Designing a nanobody against an ArnR1-like winged helix domain

The target is an archaeal ArnR1-like winged helix-turn-helix domain-containing protein.

Target sequence: MSKTELNEDQRSILKALYKLAEPSGCKAIGEASQLSWRSVMGKMRGLSSQGLVEKPEKGKYIISEKGKEEIS

Starting nanobody, numbered sequentially along the chain: QVQLQESGGGLVQAGGSLRLSCAASGRFFSYLNMGWFRQAPGKEREFVAAIRSRGGSTNYADSVKGRFTISRDNAKNTVYLQMNSLKPEDTAVYYCAASYIDDFYNPKAYWGQGTQVTVSS

Folding the sequences together gives this model.
């Protein structure tokens, strides 16, 4: 599958999720990506619809296999 | 958090077979990448096999290809390592590993306590 074109904030969120390496909420992701948690929350629907993150439970996200490919 | 418990280790003659099991706690087993590592006395821990959470793709160390098979049962929260054609060189403590990402060397990876496999000649 061809690489998705991502902006810098989206890439920072994916890199933060990879580094956190566990189901994480938007506040933890914001701290790790240096974005406000509201900015992170606002981007999660888009990242999820592109298959780049998964949501194992409400309010918690992990990077998908496709998401890891986008930042490798 | 995830807790892992290995079982199935023991003493076996060269050429024999063993099946290791690793039971994982928690609701999110289907999101975990699972792997087996081993450590022989005086050696560093080495990768043996892994199975991905999505698609179930597998990867093996060259030293075990064709002899070992990793599999998973998501309904039982269990990963298995079928070990055939065992050699004395396979003697080690075998560790189950789990991670939400496909990198077991991250600090959030989970590890079991290990199960001893001893292959006598």
């Amino acid at each position: 599958m061809s690489k998705t074109e991502l902006n810098e904030d989206q890439r920072s969120i994916l890199k933060a999720l990879y580094k956190l390496a566990e189901p994480s909420g938007c506040k933890a992701i914001g701290e790790a990506s240096q974005l406000s948690w509201r900015s992170v929350m606002g981007k999660m629907r888009g990242l999820s619809s592109q298959g780049l993150v998964e949501k194992p439970e409400k309010g918690k996200y992990i990077i998908s296999e496709k998401g890891k490919e986008e930042i490798s | 958090q995830v807790q892992l418990q290995e079982s199935g280790g023991g003493l076996v003659q060269a050429g024999g077979s063993l099946r290791l099991s690793c039971a994982a706690s928690g609701r999110f087993f289907s999101y975990l990448n699972m792997g087996w590592f081993r450590q022989a006395p005086g050696k560093e821990r080495e990768f043996v096999a892994a199975i991905r959470s999505r698609g179930g793709s597998t990867n093996y160390a060259d030293s075990v290809k064709g002899r070992f098979t990793i599999s998973r049962d998501n309904a039982k929260n269990t990963v298995y390592l079928q070990m055939n054609s065992l050699k004395p060189e396979d003697t080690a403590v075998y560790y189950c590993a789990a991670s939400y990402i496909d990198d077991f060397y991250n600090p959030k990876a989970y590890w079991g306590q290990g199960t001893q496999v001893t292959v006598s000649s």

All structures here are computed, and every effect on binding is a judgment of a predicted interface, not a measurement.

Mutant 1. In the nanobody's CDR1, Asn33 to Gln raises predicted affinity. Asn33 only grazes the target's Glu65, and Gln33 makes no lasting contact at all. The benefit may be indirect, since two CDR2 residues now engage Glu65: Arg52 packs against it and Ser53 hydrogen-bonds to it. This mutant becomes the incumbent, the best design so far and the base for further substitutions.

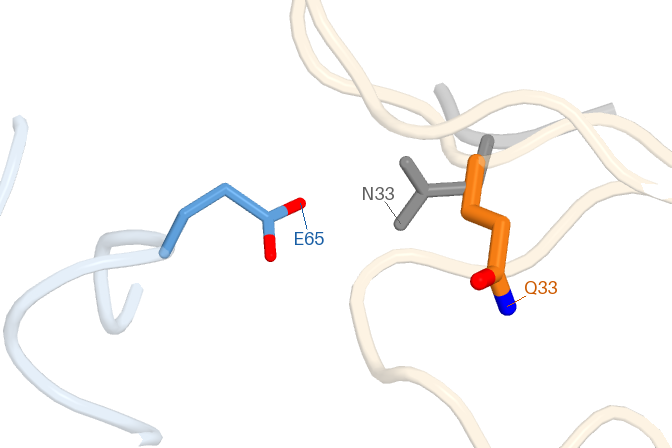
Asn33 to Gln near the target's Glu65, with the old side chain gray, the new one orange and target residues blue. Throughout, dashed lines are the polar contacts of just the one model drawn; the description keeps to bonds found in a majority of the models.

Mutant 2. Tyr100 to Phe, in CDR3, leaves predicted binding essentially unchanged. Both rings rest on the target's Ala21, Glu22, Pro23 and Ile62, and both residues hydrogen-bond to its Lys68 through their backbone. The hydroxyl therefore seems dispensable. The incumbent keeps Tyr.

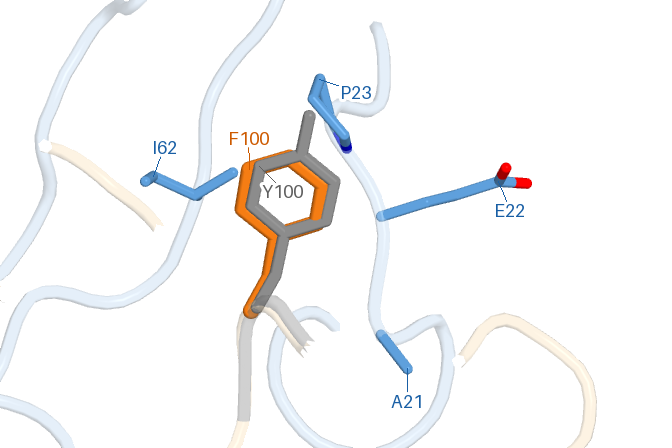
Tyr100 to Phe, with the target's Ala21, Glu22, Pro23 and Ile62.

Mutant 3. With Asp102 to Thr in CDR3, computed binding goes down sharply. Asp102 only brushes the target's Tyr18 and Lys68, whereas Thr hydrogen-bonds to Lys68. That apparent gain does not explain the drop, and Asp stays.

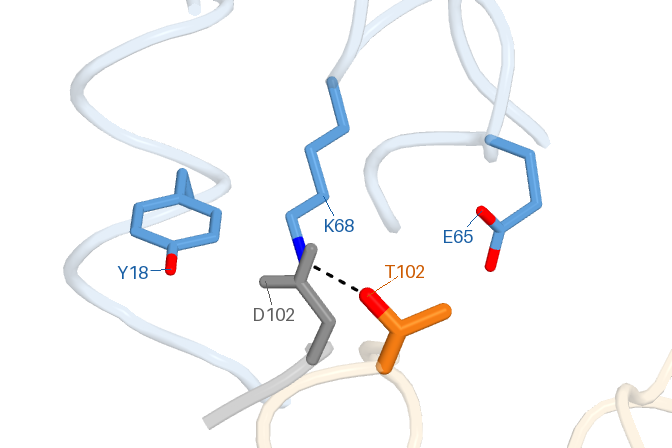
Asp102 to Thr, with the target's Tyr18, Glu65 and Lys68.

Mutant 4. Arg54 to His, in CDR2, is predicted to strengthen binding. The salt bridge between the nanobody's Arg54 and the target's Glu54 gives way to a hydrogen bond. Exposed salt bridges often contribute little, and the shorter, less flexible His may be cheaper to hold in place. His54 joins the incumbent.

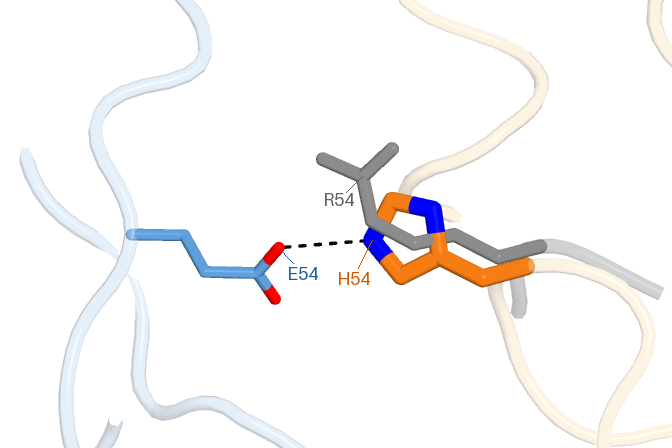
Arg54 to His, with the target's Glu54.

Mutant 5. Predicted affinity falls steeply with Asn106 to Leu in CDR3. Asn106 hardly reaches the target's Ala21, while Leu packs against its Tyr18. The nanobody's Phe28 also gains contact with target Pro23, and the Ile101 backbone with target Lys68. However, Ser53 loses both hydrogen bonds to target Glu65, and Tyr100 leaves target Ile62. The new packing may shift the nanobody off more valuable contacts, and Asn is retained.

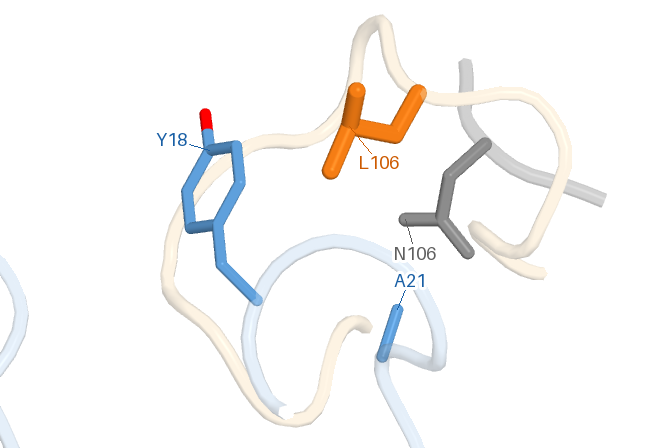
Asn106 to Leu, with the target's Tyr18 and Ala21.

Mutant 6. Lys108 to Tyr, in CDR3, is predicted to be very harmful. Lys108 lies against the target's Ala21 and Glu22 and forms a salt bridge with the latter. The mutant cannot be placed reliably on the target, so its contacts are unknown. A bulky, neutral ring is plausibly a poor replacement for a flexible cation beside this acidic residue. Lys stays.

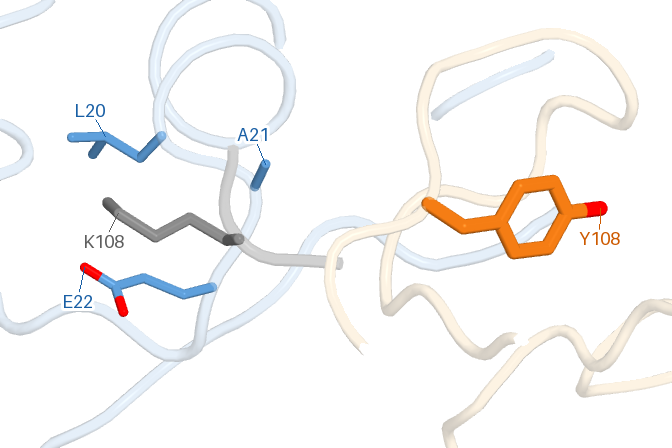
Lys108 to Tyr, laid onto the earlier design's pose, with the target's Leu20, Ala21 and Glu22.

Mutant 7. Tyr31 to Trp, in CDR1, reduces predicted binding. Either ring packs against the target's Glu54, Pro56 and Ile62, so the contacts give no clear cause. The larger indole finds no new partner and may simply fit less well. The incumbent keeps Tyr31.

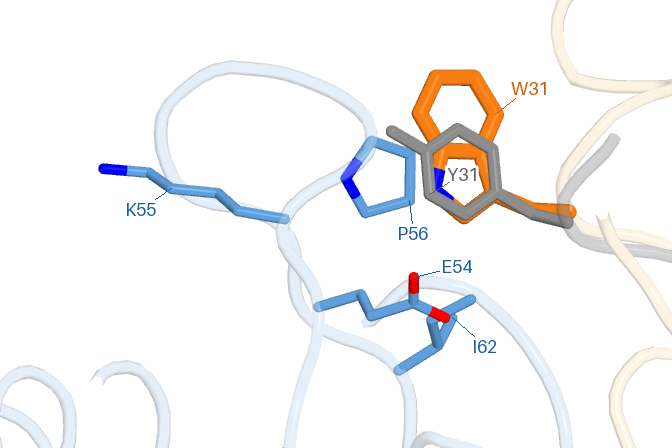
Tyr31 to Trp, with the target's Glu54, Lys55, Pro56 and Ile62.

Mutant 8. Asn106 to Tyr is predicted to weaken binding greatly. Unlike the barely engaged Asn, Tyr packs on the target's Ala21 and hydrogen-bonds to the backbone of its Lys19. The nanobody's Phe28 reaches target Pro23, and Lys108 gains a hydrogen bond to the target's Leu20 backbone but stops packing on its Glu22. As with Leu106, Ser53 loses both bonds to target Glu65, suggesting that bulk here disturbs the CDR2 contacts. Asn remains.

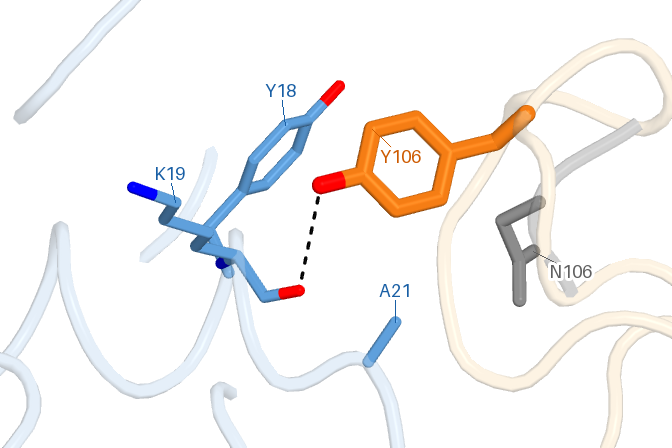
Asn106 to Tyr, with the target's Tyr18, Lys19 and Ala21.

Mutant 9. Asp102 to His is predicted to be harmless, though no improvement. In the current incumbent, Asp102 packs against and hydrogen-bonds to the target's Tyr18. His instead hydrogen-bonds to the target's Glu65 and leans on its Lys68. One polar arrangement seems about as good as the other, and the incumbent stands.

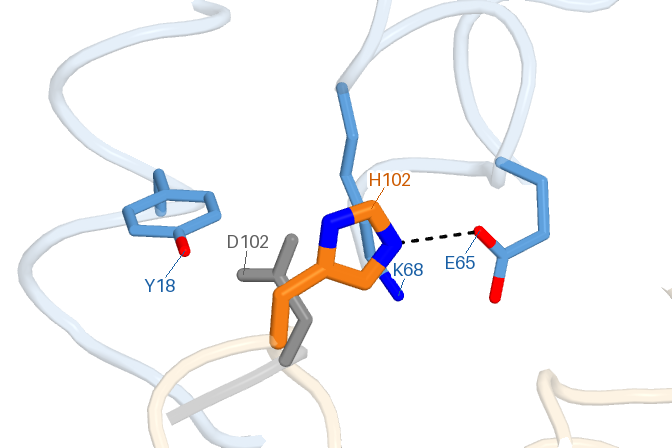
Asp102 to His, with the target's Tyr18, Glu65 and Lys68.

Mutant 10. When Arg52 to Lys in CDR2 is combined with Asp102 to Thr, computed binding goes up. Lys52 still packs against the target's Glu65 but lacks the salt bridge that Arg made. Thr102 keeps the packing on target Tyr18 without Asp's hydrogen bond, and the backbone of neighbouring Asp103 now bonds to Tyr18. Neither substitution can take the credit alone. Thr102 fared badly in mutant 3, which had neither Lys52 nor His54, so its effect appears to depend on context. Both substitutions are carried forward.

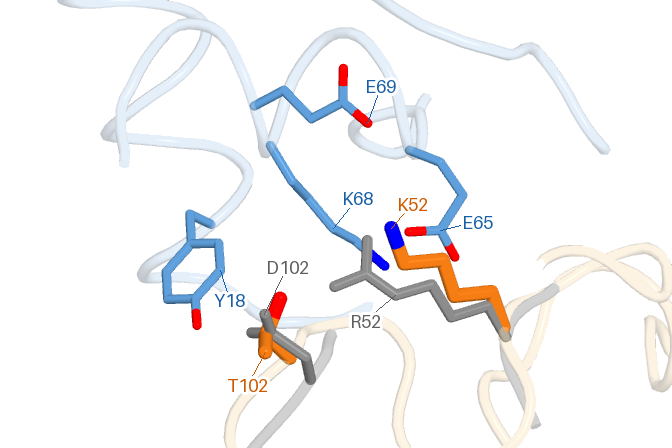
Arg52 to Lys and Asp102 to Thr, with the target's Tyr18, Glu65, Lys68 and Glu69.

Mutant 11. Lys52 to His makes predicted affinity fall a long way. Both residues pack against the target's Glu65, so no lost contact accounts for it. Lys and Arg are long and positively charged, which may suit a helix bearing Glu65 and Glu69 better than a short, mostly neutral ring does. Lys52 is kept.

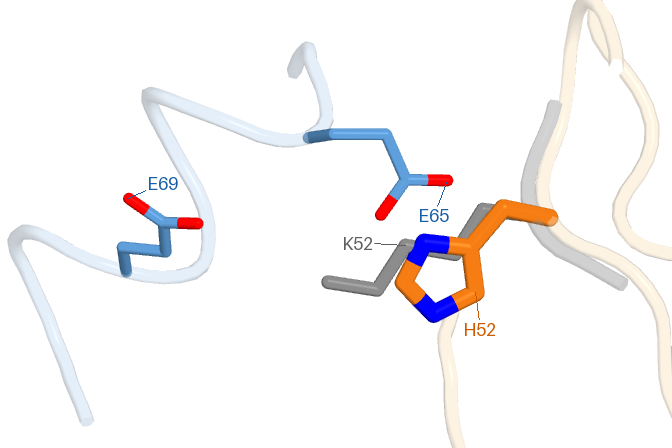
Lys52 to His, with the target's Glu65 and Glu69.

Mutant 12. Predicted binding is much reduced by Thr102 to Val. Val has nearly the same shape and still packs on the target's Tyr18, but the hydrogen bond from the nanobody's Asp103 backbone to Tyr18 disappears. The Thr hydroxyl may help hold the loop in the shape that bond requires. Thr stays.

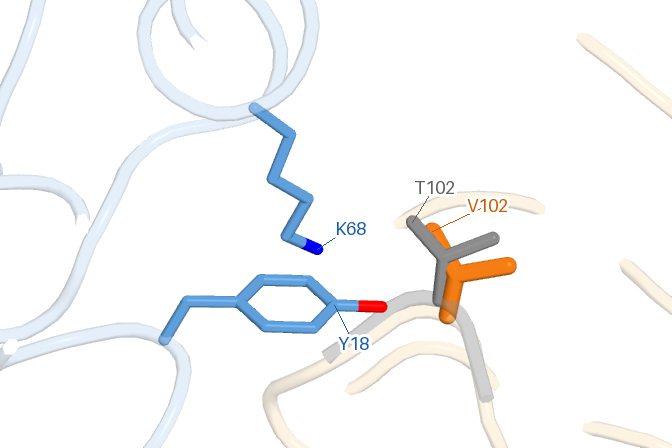
Thr102 to Val, with the target's Tyr18 and Lys68.

Mutant 13. In CDR1, Phe28 to Leu is predicted to be helpful. Leu covers the same target residues as Phe, Pro56 and Glu57, and the nanobody's His54 now packs against the target's Glu54 as well as hydrogen-bonding to it. The smaller hydrophobic side chain may let the nanobody settle closer to this loop. Leu28 enters the incumbent.

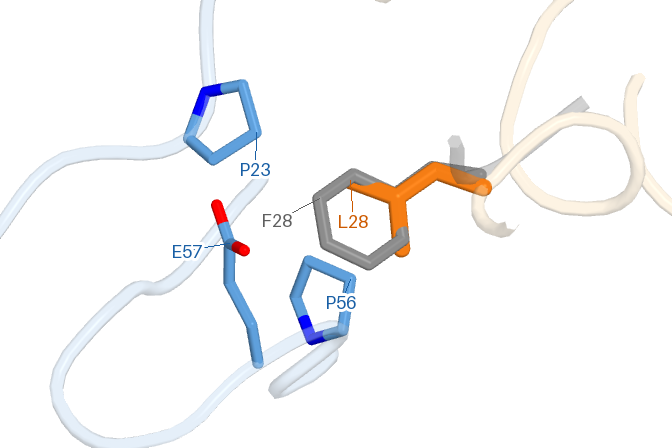
Phe28 to Leu, with the target's Pro23, Pro56 and Glu57.

Mutant 14. Tyr100 to Asp sends computed binding far down. Tyr spans the target's Ala21, Glu22, Pro23 and Ile62, whereas the mutant has no dependable modelled position. Since Phe is tolerated, the likely trouble is losing the ring and placing a negative charge on a largely nonpolar patch beside Glu22. Tyr is retained.

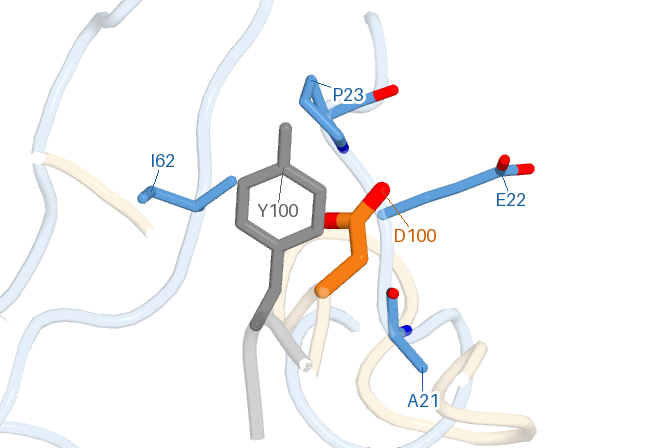
Tyr100 to Asp, laid onto the earlier design's pose, with the target's Ala21, Glu22, Pro23 and Ile62.

Mutant 15. Together, Tyr31 to Ser and Lys108 to Arg are predicted to weaken binding severely. Ser scarcely reaches the target's Glu54, Pro56 and Ile62, where Tyr packed. Arg preserves Lys's packing on target Ala21 and Glu22, along with the salt bridge. The lost ring is the likelier cause, but neither substitution is tested alone. Neither is kept.

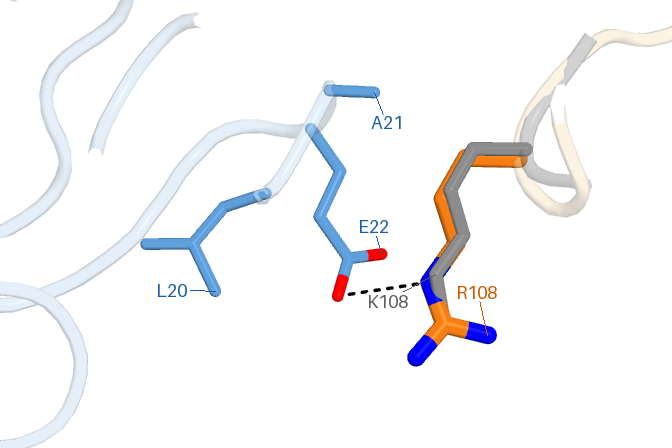
Lys108 to Arg, with the target's Leu20, Ala21 and Glu22.

Mutant 16. With Ile101 to Ser in CDR3, predicted affinity falls heavily. Ile packs against the target's Tyr18 and Ala21, while Ser only skims those two and Lys68. Backbone hydrogen bonds from Tyr100 to target Lys68 and from Asp103 to target Tyr18 vanish, as does the packing of His54 on target Glu54. Ile101 looks like a hydrophobic anchor that positions other contacts, and it stays.

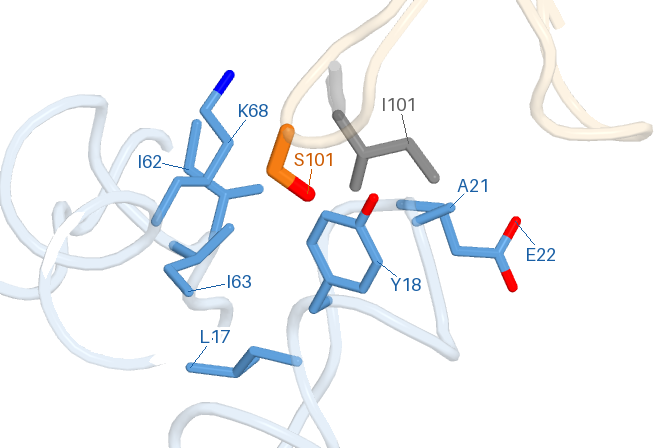
Ile101 to Ser, with the target's Leu17, Tyr18, Ala21, Glu22, Ile62, Ile63 and Lys68.

The best design overall is mutant 13, carrying Phe28 to Leu, Asn33 to Gln, Arg52 to Lys, Arg54 to His and Asp102 to Thr. Its interface is modelled with confidence, and its predicted binding is far better than the starting nanobody's.

Final sequence: QVQLQESGGGLVQAGGSLRLSCAASGRLFSYLQMGWFRQAPGKEREFVAAIKSHGGSTNYADSVKGRFTISRDNAKNTVYLQMNSLKPEDTAVYYCAASYITDFYNPKAYWGQGTQVTVSS

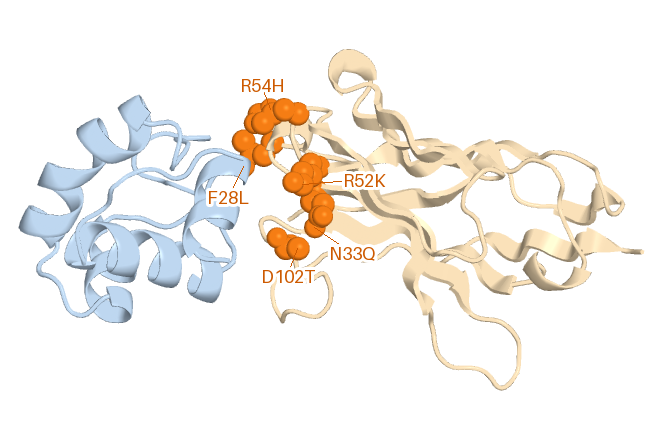
The final complex, with the target pale blue, the nanobody pale orange and the side chains that differ from the start as orange spheres.

What does this target want from a binder? Over its Tyr18, Ala21, Glu22, Pro23 and Ile62, the predictions favor a hydrophobic CDR3 core: an aromatic ring at nanobody position 100 and Ile at 101. Beside them they favor a polar residue at 102, with Thr working in the company of Lys52 and His54, and Lys108 paired with target Glu22. Around the target's Glu54, Pro56 and Glu57, they favor moderately sized side chains on the nanobody: Leu28, Tyr31 and His54. At target Glu65, they favor a long, basic residue at nanobody position 52 and hydrogen bonds from Ser53, which appear once Gln33 is in place.

The predictions argue against Asp at 100, Ser at 101, Val at 102, His at 52, Tyr at 108, and Trp or probably Ser at 31. They also disfavor bulky residues at 106, whose extra contacts come at the cost of Ser53's hold on the target's Glu65.